Side-chain swaps in a minibinder against ribosomal protein eL30

The target is large ribosomal subunit protein eL30, from Boreoeutheria.

Target sequence: MVAAKKTKKSLELINSRLQLVMKSGKYVLGYKQTLKMIRQSKAKLVILANNCPALRKSEIEYYAMLAKTGVHHYSGNNTELGTACGKYYRACTLAIIDPGDSDIIRSMPDQTGEK

Starting minibinder: GPSDAEYRAEILRLLRKTGGLLDVLERENRENAGKLSPMKARWFASKVRESRRQARAVLEDRETPASERAGQARSAVALARFLLRFLRREVAAN

Here is the predicted structure of the unmutated complex.
Amino acid sequence: MVAAKKTKKSLELINSRLQLVMKSGKYVLGYKQTLKMIRQSKAKLVILANNCPALRKSEIEYYAMLAKTGVHHYSGNNTELGTACGKYYRACTLAIIDPGDSDIIRSMPDQTGEK
Amino acid sequence: GPSDAEYRAEILRLLRKTGGLLDVLERENRENAGKLSPMKARWFASKVRESRRQARAVLEDRETPASERAGQARSAVALARFLLRFLRREVAAN
């Protein structure tokens, strides 16, 4: 059996969890604000769109590694991520400060979930 | 604007520069391993390998227009420069 072929369903689930963060939690959008929150150890989870520029992605990944902040590589592009956040603009990076009522952090088994 | 041949020459020049920068990055990462944590050293090594794969892909791509591939090559140089500066900053901080 397999968890294959659930990509669209998985994206829809993360999108709904993101919407709840937008309603009940705290977050920042954008590259500079995301880096700032990671470096201040305020970010609980970072989400990167699949078309985030490689230089930005690498810098965020590095500081997230140092801060032990989870990074999720969102399967959609910056248009899809922005829309999922309820915005009229593209967003290639997002930092969740407080998930609020959302279980998005707990629900992320994350490929970096190494113990 | 630049011809297709001029773009292809630019791509080769930029990818050679990328390779040179990655060689320096790899050497300095190895030489300064004592000033870096194992996690940081592995991260830089992983980025070198990823960047070499991406540069090779740009070189071998025969379907993407040369003007677009030149942009990809310029991005590869920029990333390699960033990684080298970043490594040097981390080494100096320790």

Every structure and outcome here comes from computational prediction of the interface, not from measurement.

1. Problem: With the starting design as the reference, are Met39Ser and Lys47His together good or bad for predicted binding? Solution: Very bad. In the reference, both sit on binder helix 2, where Met39 rests against target Met65, and Lys47 forms a hydrogen bond to target Ser58 and a salt bridge with Glu61. The variant cannot be placed reliably on the target, and neither swap can be blamed alone.

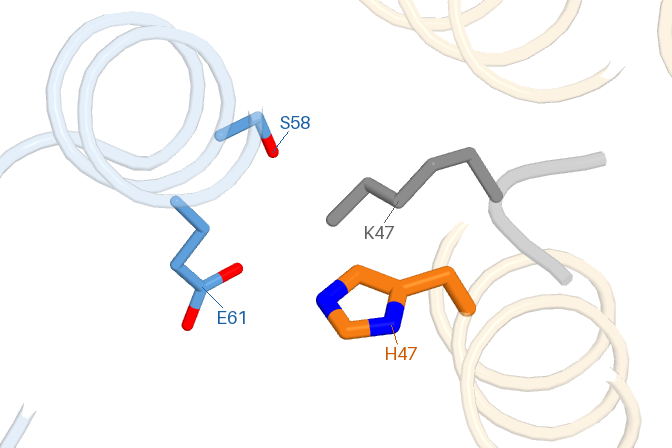
Lys47His beside target Ser58 and Glu61, with the old side chain in gray, the new one in orange and target residues in blue. Each close-up shows one of several predicted models, with close polar atoms joined by dashes; the text follows the consensus of the predictions, so the two can differ.

2. Problem: Can the Lys47Gly variant out-bind the reference in the model? Solution: No, it falls short. Glycine has no side chain to reach target Ser58 or Glu61, and it tends to loosen helices. Either could matter, though the variant's binding position is too uncertain to tell.

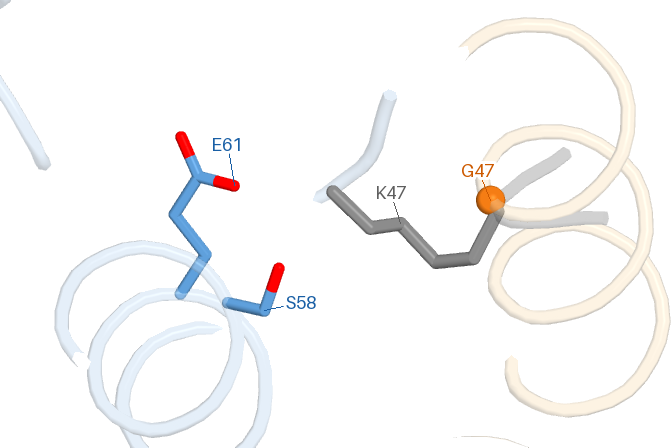
Lys47Gly with target Ser58 and Glu61.

3. Problem: Would Trp43Phe be a gain or a loss for predicted binding? Solution: A gain, and this variant becomes the reference. On binder helix 2, tryptophan lies against target Ser58, Tyr62 and Met65. Phenylalanine keeps the latter two and meets Glu61, while binder Lys47 now nestles against Ser58. The smaller ring may let its neighbour settle closer.

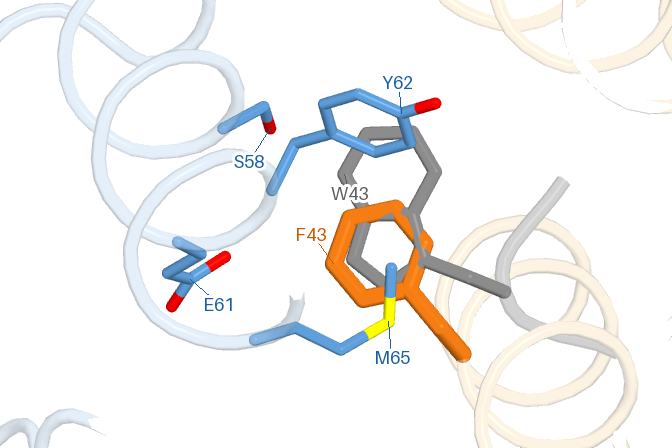
Trp43Phe among target Ser58, Glu61, Tyr62 and Met65.

4. Problem: Is the combined effect of Phe43Leu and Lys47Arg on computed affinity enhancing, neutral or detrimental? Solution: Strongly detrimental. Leucine removes the ring that meets target Glu61, Tyr62 and Met65, while arginine keeps the positive charge but changes its shape and reach. No dependable arrangement of the complex emerges, so the contacts cannot apportion the loss.

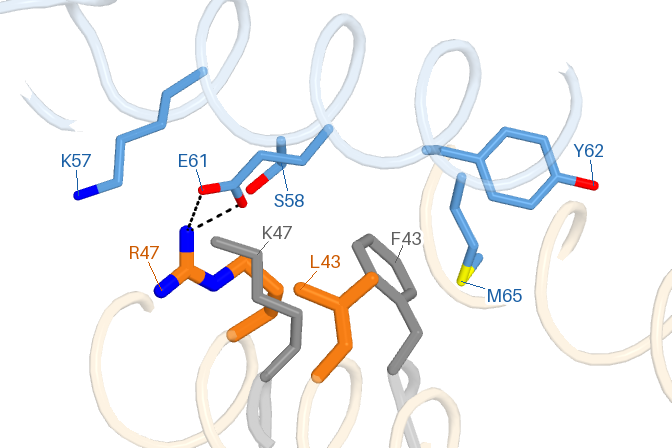
Phe43Leu and Lys47Arg with target Lys57, Ser58, Glu61, Tyr62 and Met65.

5. Problem: Does Lys47Phe weaken or strengthen the modelled association? Solution: It weakens it greatly, leaving the binder's placement in doubt. A phenyl ring can supply neither the hydrogen bond to target Ser58 nor the salt bridge to Glu61, and its greasy bulk probably suits this polar patch poorly.

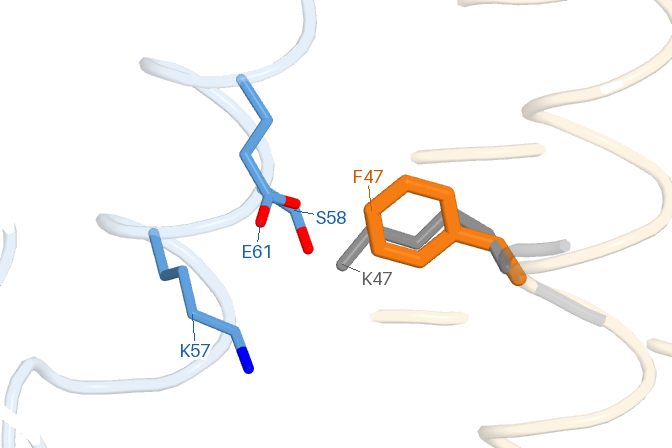
Lys47Phe, laid onto the reference's pose, with target Lys57, Ser58 and Glu61.

6. Problem: Good or bad for predicted binding: Met39Gln? Solution: Neither, so the reference keeps Met39. Glutamine leans on target Met65 just as methionine does, which suggests that a flexible side chain of similar length serves here even with a polar tip.

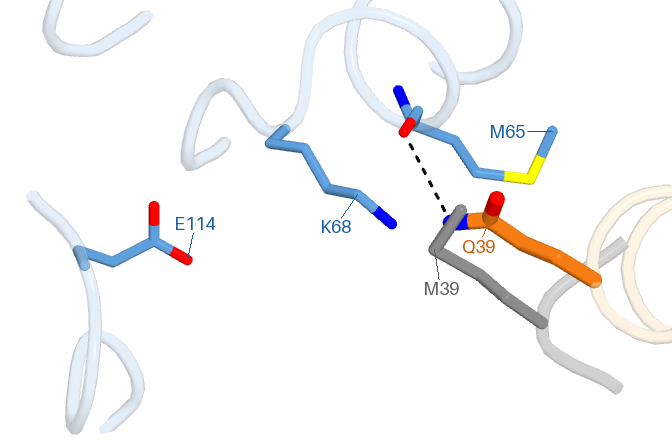
Met39Gln with target Met65, Lys68 and Glu114.

7. Problem: Is the Lys47Asp variant expected to out-bind the reference? Solution: No, it falls far short, and the model finds no trustworthy fit. Lysine sits near a like charge, target Lys57, which might seem to invite an acid. But aspartate gives up the salt bridge to target Glu61 and probably repels that residue instead.

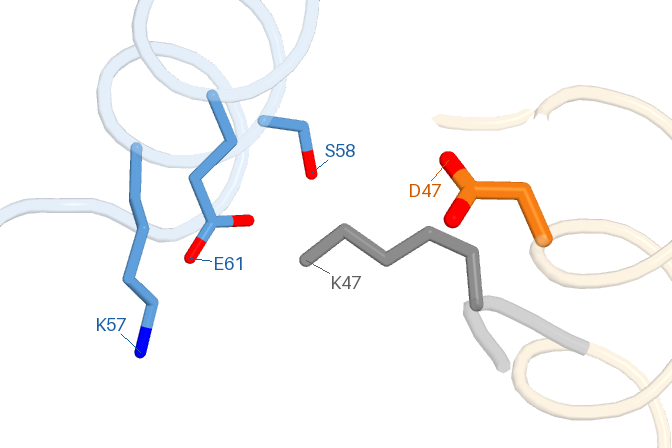
Lys47Asp near target Lys57, Ser58 and Glu61.

8. Problem: Would Phe44Ile be a gain or a loss for modelled binding? Solution: A large loss. Phe44, on binder helix 2, presses against target Tyr62, whereas isoleucine makes no lasting contact. On binder helix 3, Phe86 also loses its packing with target Tyr63, and Glu90 its packing with Tyr62. The flat ring may help organize this whole cluster.

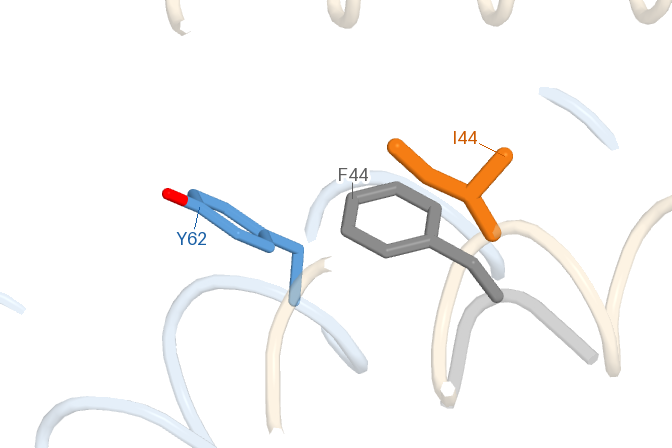
Phe44Ile beside target Tyr62.

9. Problem: How does Leu79Gly affect predicted affinity: is it enhancing, neutral or detrimental? Solution: Detrimental. Leu79, on binder helix 3, covers target Ala54 in the reference. Glycine only grazes target Leu55, and binder Lys47 loses its snug fit against Ser58. Having no side chain here likely leaves a gap or makes the helix less stable.

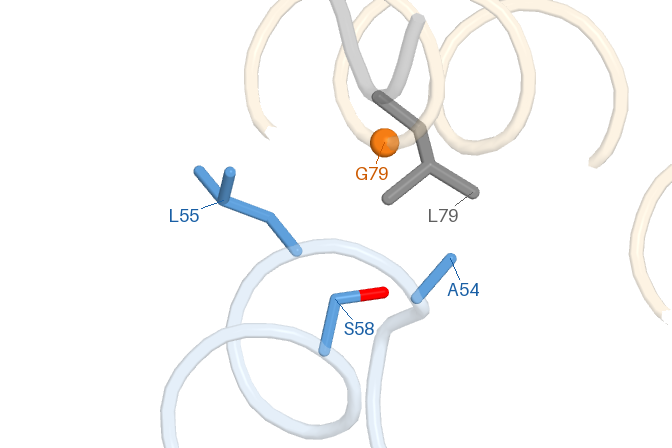
Leu79Gly with target Ala54, Leu55 and Ser58.

10. Problem: Does Phe44His weaken or strengthen the computed association? Solution: It weakens it. Histidine just brushes target Tyr62, where phenylalanine sits firmly. The loss is milder than with isoleucine, suggesting that a flat ring helps but a smaller, more polar one is an incomplete substitute.

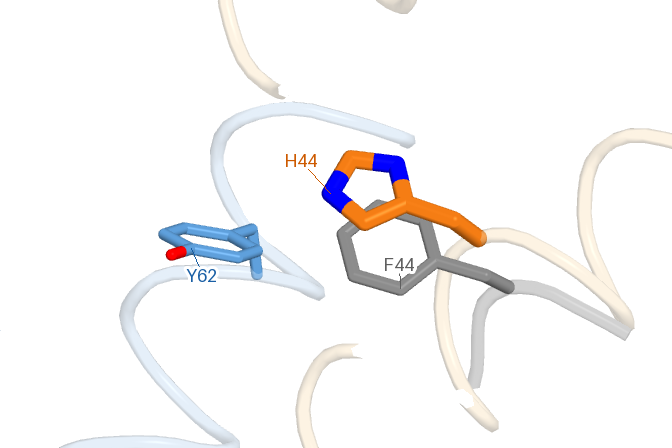
Phe44His beside target Tyr62.

11. Problem: Is Lys47Ser good or bad for predicted binding? Solution: Bad. Serine holds no consistent contact with the target. It can form hydrogen bonds, but appears too short to reach target Ser58, and it has no charge to offer Glu61.

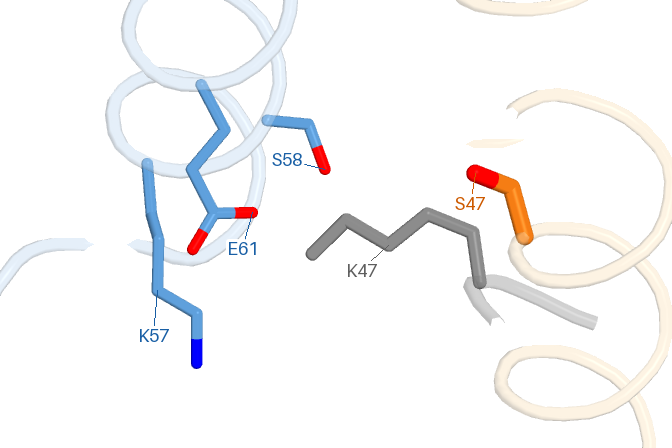
Lys47Ser near target Lys57, Ser58 and Glu61.

12. Problem: Can the Ala78Tyr variant out-bind the reference in the prediction? Solution: No, it ties, and Ala78 stays. This alanine on binder helix 3 lightly touches target Leu55. Tyrosine finds no stable partner on the target, and binder Leu79 slips off target Ala54, so the extra bulk seems to buy nothing.

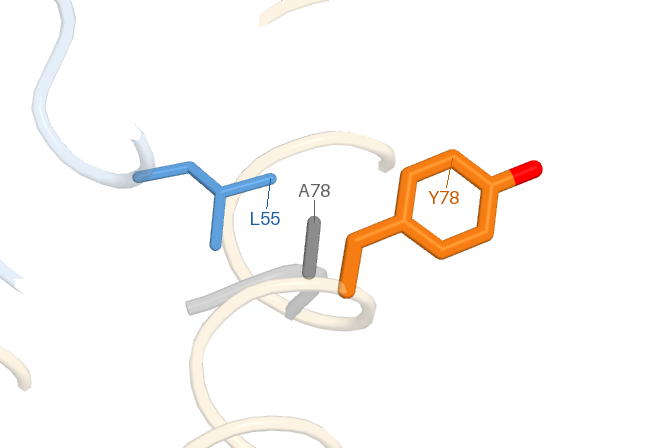
Ala78Tyr with target Leu55.

13. Problem: Would Ala76Leu with Phe86Ala be a gain or a loss for computed binding? Solution: A large gain, and both helix 3 swaps enter the reference. Binder position 76 has no regular target contact before or after. Phe86 spans target Glu59, Tyr62 and Tyr63, while alanine keeps only Tyr62, which binder Phe82 now also reaches. Trimming position 86 may relieve crowding, but this trial cannot separate the two swaps.

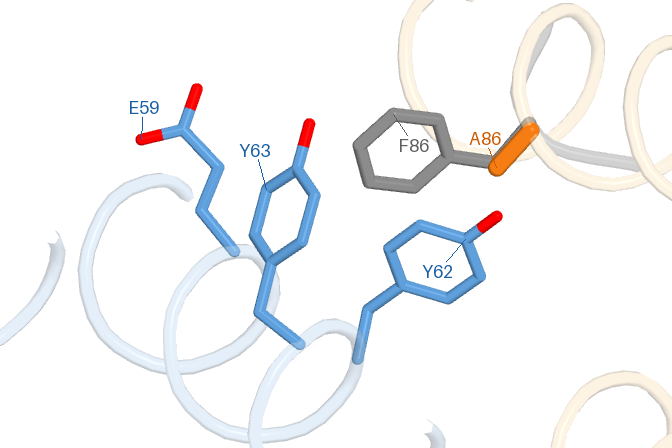
Phe86Ala with target Glu59, Tyr62 and Tyr63.

14. Problem: Are Glu50Leu and Gln54Gly together enhancing, neutral or detrimental for modelled affinity? Solution: Neutral, and neither is kept. On binder helix 2, Glu50 forms a salt bridge with target Lys57 but lies near the like-charged Glu61, and Gln54 skims target Ala54. Neither replacement engages the target. Losing an attraction along with a repulsion may roughly cancel out.

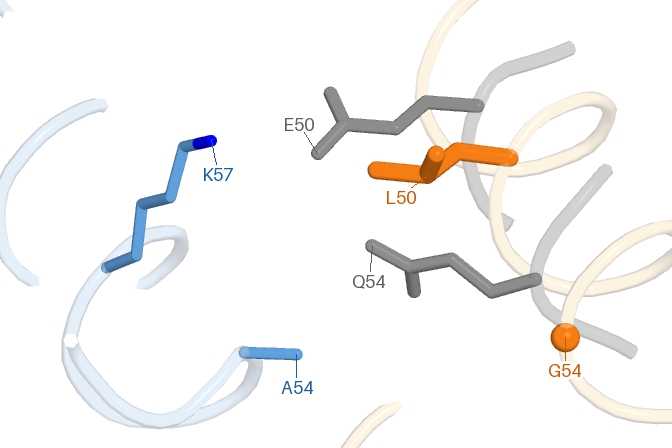
Glu50Leu and Gln54Gly with target Ala54 and Lys57.

15. Problem: Does Ala86Trp weaken or strengthen the predicted association? Solution: It weakens it sharply. Tryptophan reaches beyond target Tyr62 to Ser58, Glu59 and Tyr63, yet binder Phe82 loses its hold on Glu59 and Tyr62, and binder Lys40 leaves target Met65. A big ring here seems to displace more useful contacts, which supports the crowding explanation in trial 13.

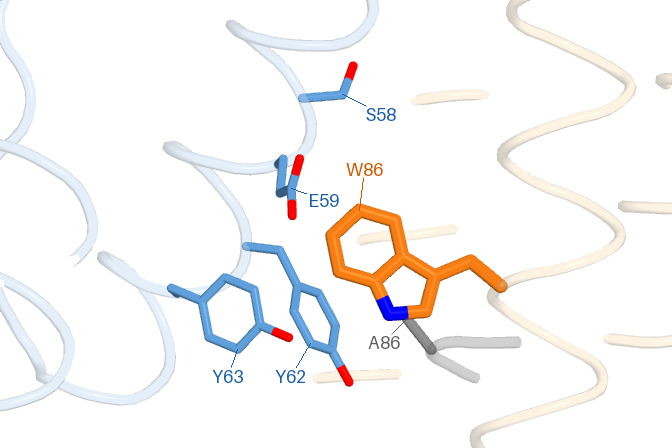
Ala86Trp among target Ser58, Glu59, Tyr62 and Tyr63.

16. Problem: Good or bad for computed binding: Leu79Ser? Solution: Good, and the swap joins the reference. Leucine by this stage rests on target Leu55, whereas serine sits against Ala54 and hydrogen-bonds to Ser58. Binder Ser75 gains hydrogen bonds to the backbone of target Ala54 and Leu55, and binder Leu76 now meets Ala54. Serine probably lets helix 3 draw closer while offering a hydroxyl that glycine lacks, though glycine was tried on an earlier reference.

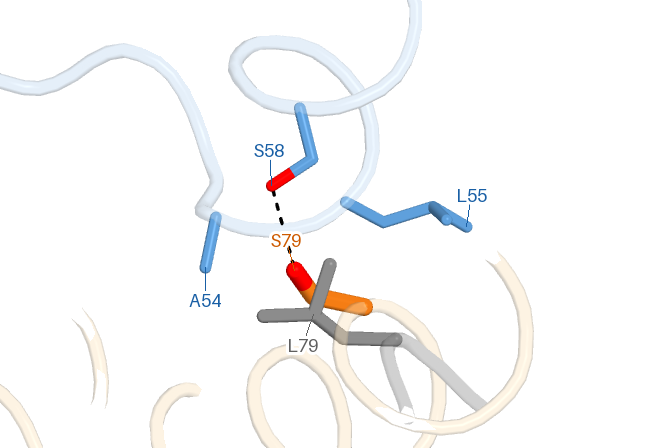
Leu79Ser with target Ala54, Leu55 and Ser58.

17. Problem: Is the Lys40Gln variant predicted to out-bind the reference? Solution: No, it ties, and Lys40 stays. Both side chains extend from binder helix 2 to lie along target Met65, so this contact seems to depend on the carbon chain more than on charge.

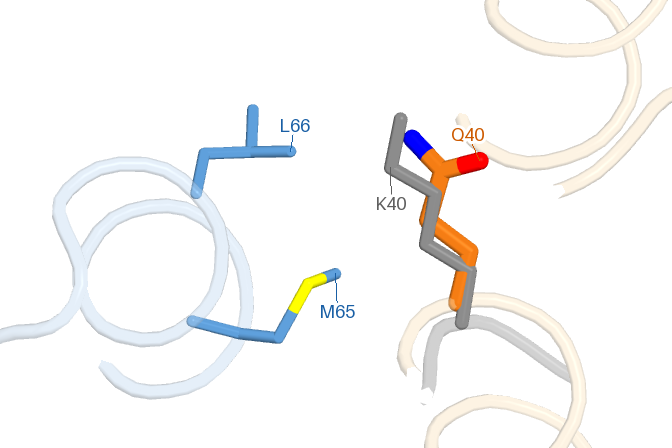
Lys40Gln with target Met65 and Leu66.

The best design overall comes from trial 16 and carries Trp43Phe, Ala76Leu, Leu79Ser and Phe86Ala. Its predicted binding is far better than the starting design's, and its interface is modelled with confidence.

Final sequence: GPSDAEYRAEILRLLRKTGGLLDVLERENRENAGKLSPMKARFFASKVRESRRQARAVLEDRETPASERAGQARSLVASARFLLRALRREVAAN

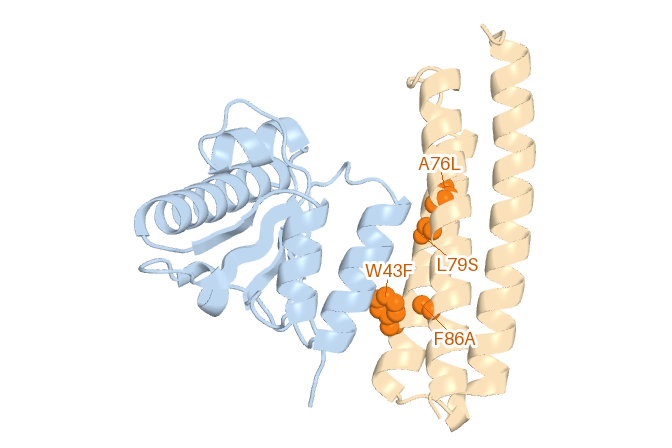
The final complex, with the target in pale blue, the binder in pale orange and side chains that differ from the start as orange spheres.

So what does eL30 want from a binder? The predictions favor a cluster of phenylalanines around target Tyr62. At binder position 43, phenylalanine beats tryptophan, and at 44 it beats histidine and isoleucine. Binder Phe82, never swapped, spreads across the target from Leu55 to Tyr63, while binder Glu90 hydrogen-bonds to Tyr62.

They also favor lysine at binder position 47, long and positive enough to engage target Ser58 and Glu61 together. Glycine and serine lose ground there, and phenylalanine and aspartate lose much more. Histidine and arginine appear only in paired swaps, both of which fare very poorly.

On binder helix 3, the predictions favor serine at 79, hydrogen-bonding to the target alongside Ser75, and alanine at 86, tried in company with leucine at 76. Binder positions 39, 40, 50, 54 and 78 tolerate the swaps tried without benefiting. The changes to avoid are replacing Lys47, giving up the phenyl ring at 44, stripping 79 down to glycine and putting a bulky ring at 86.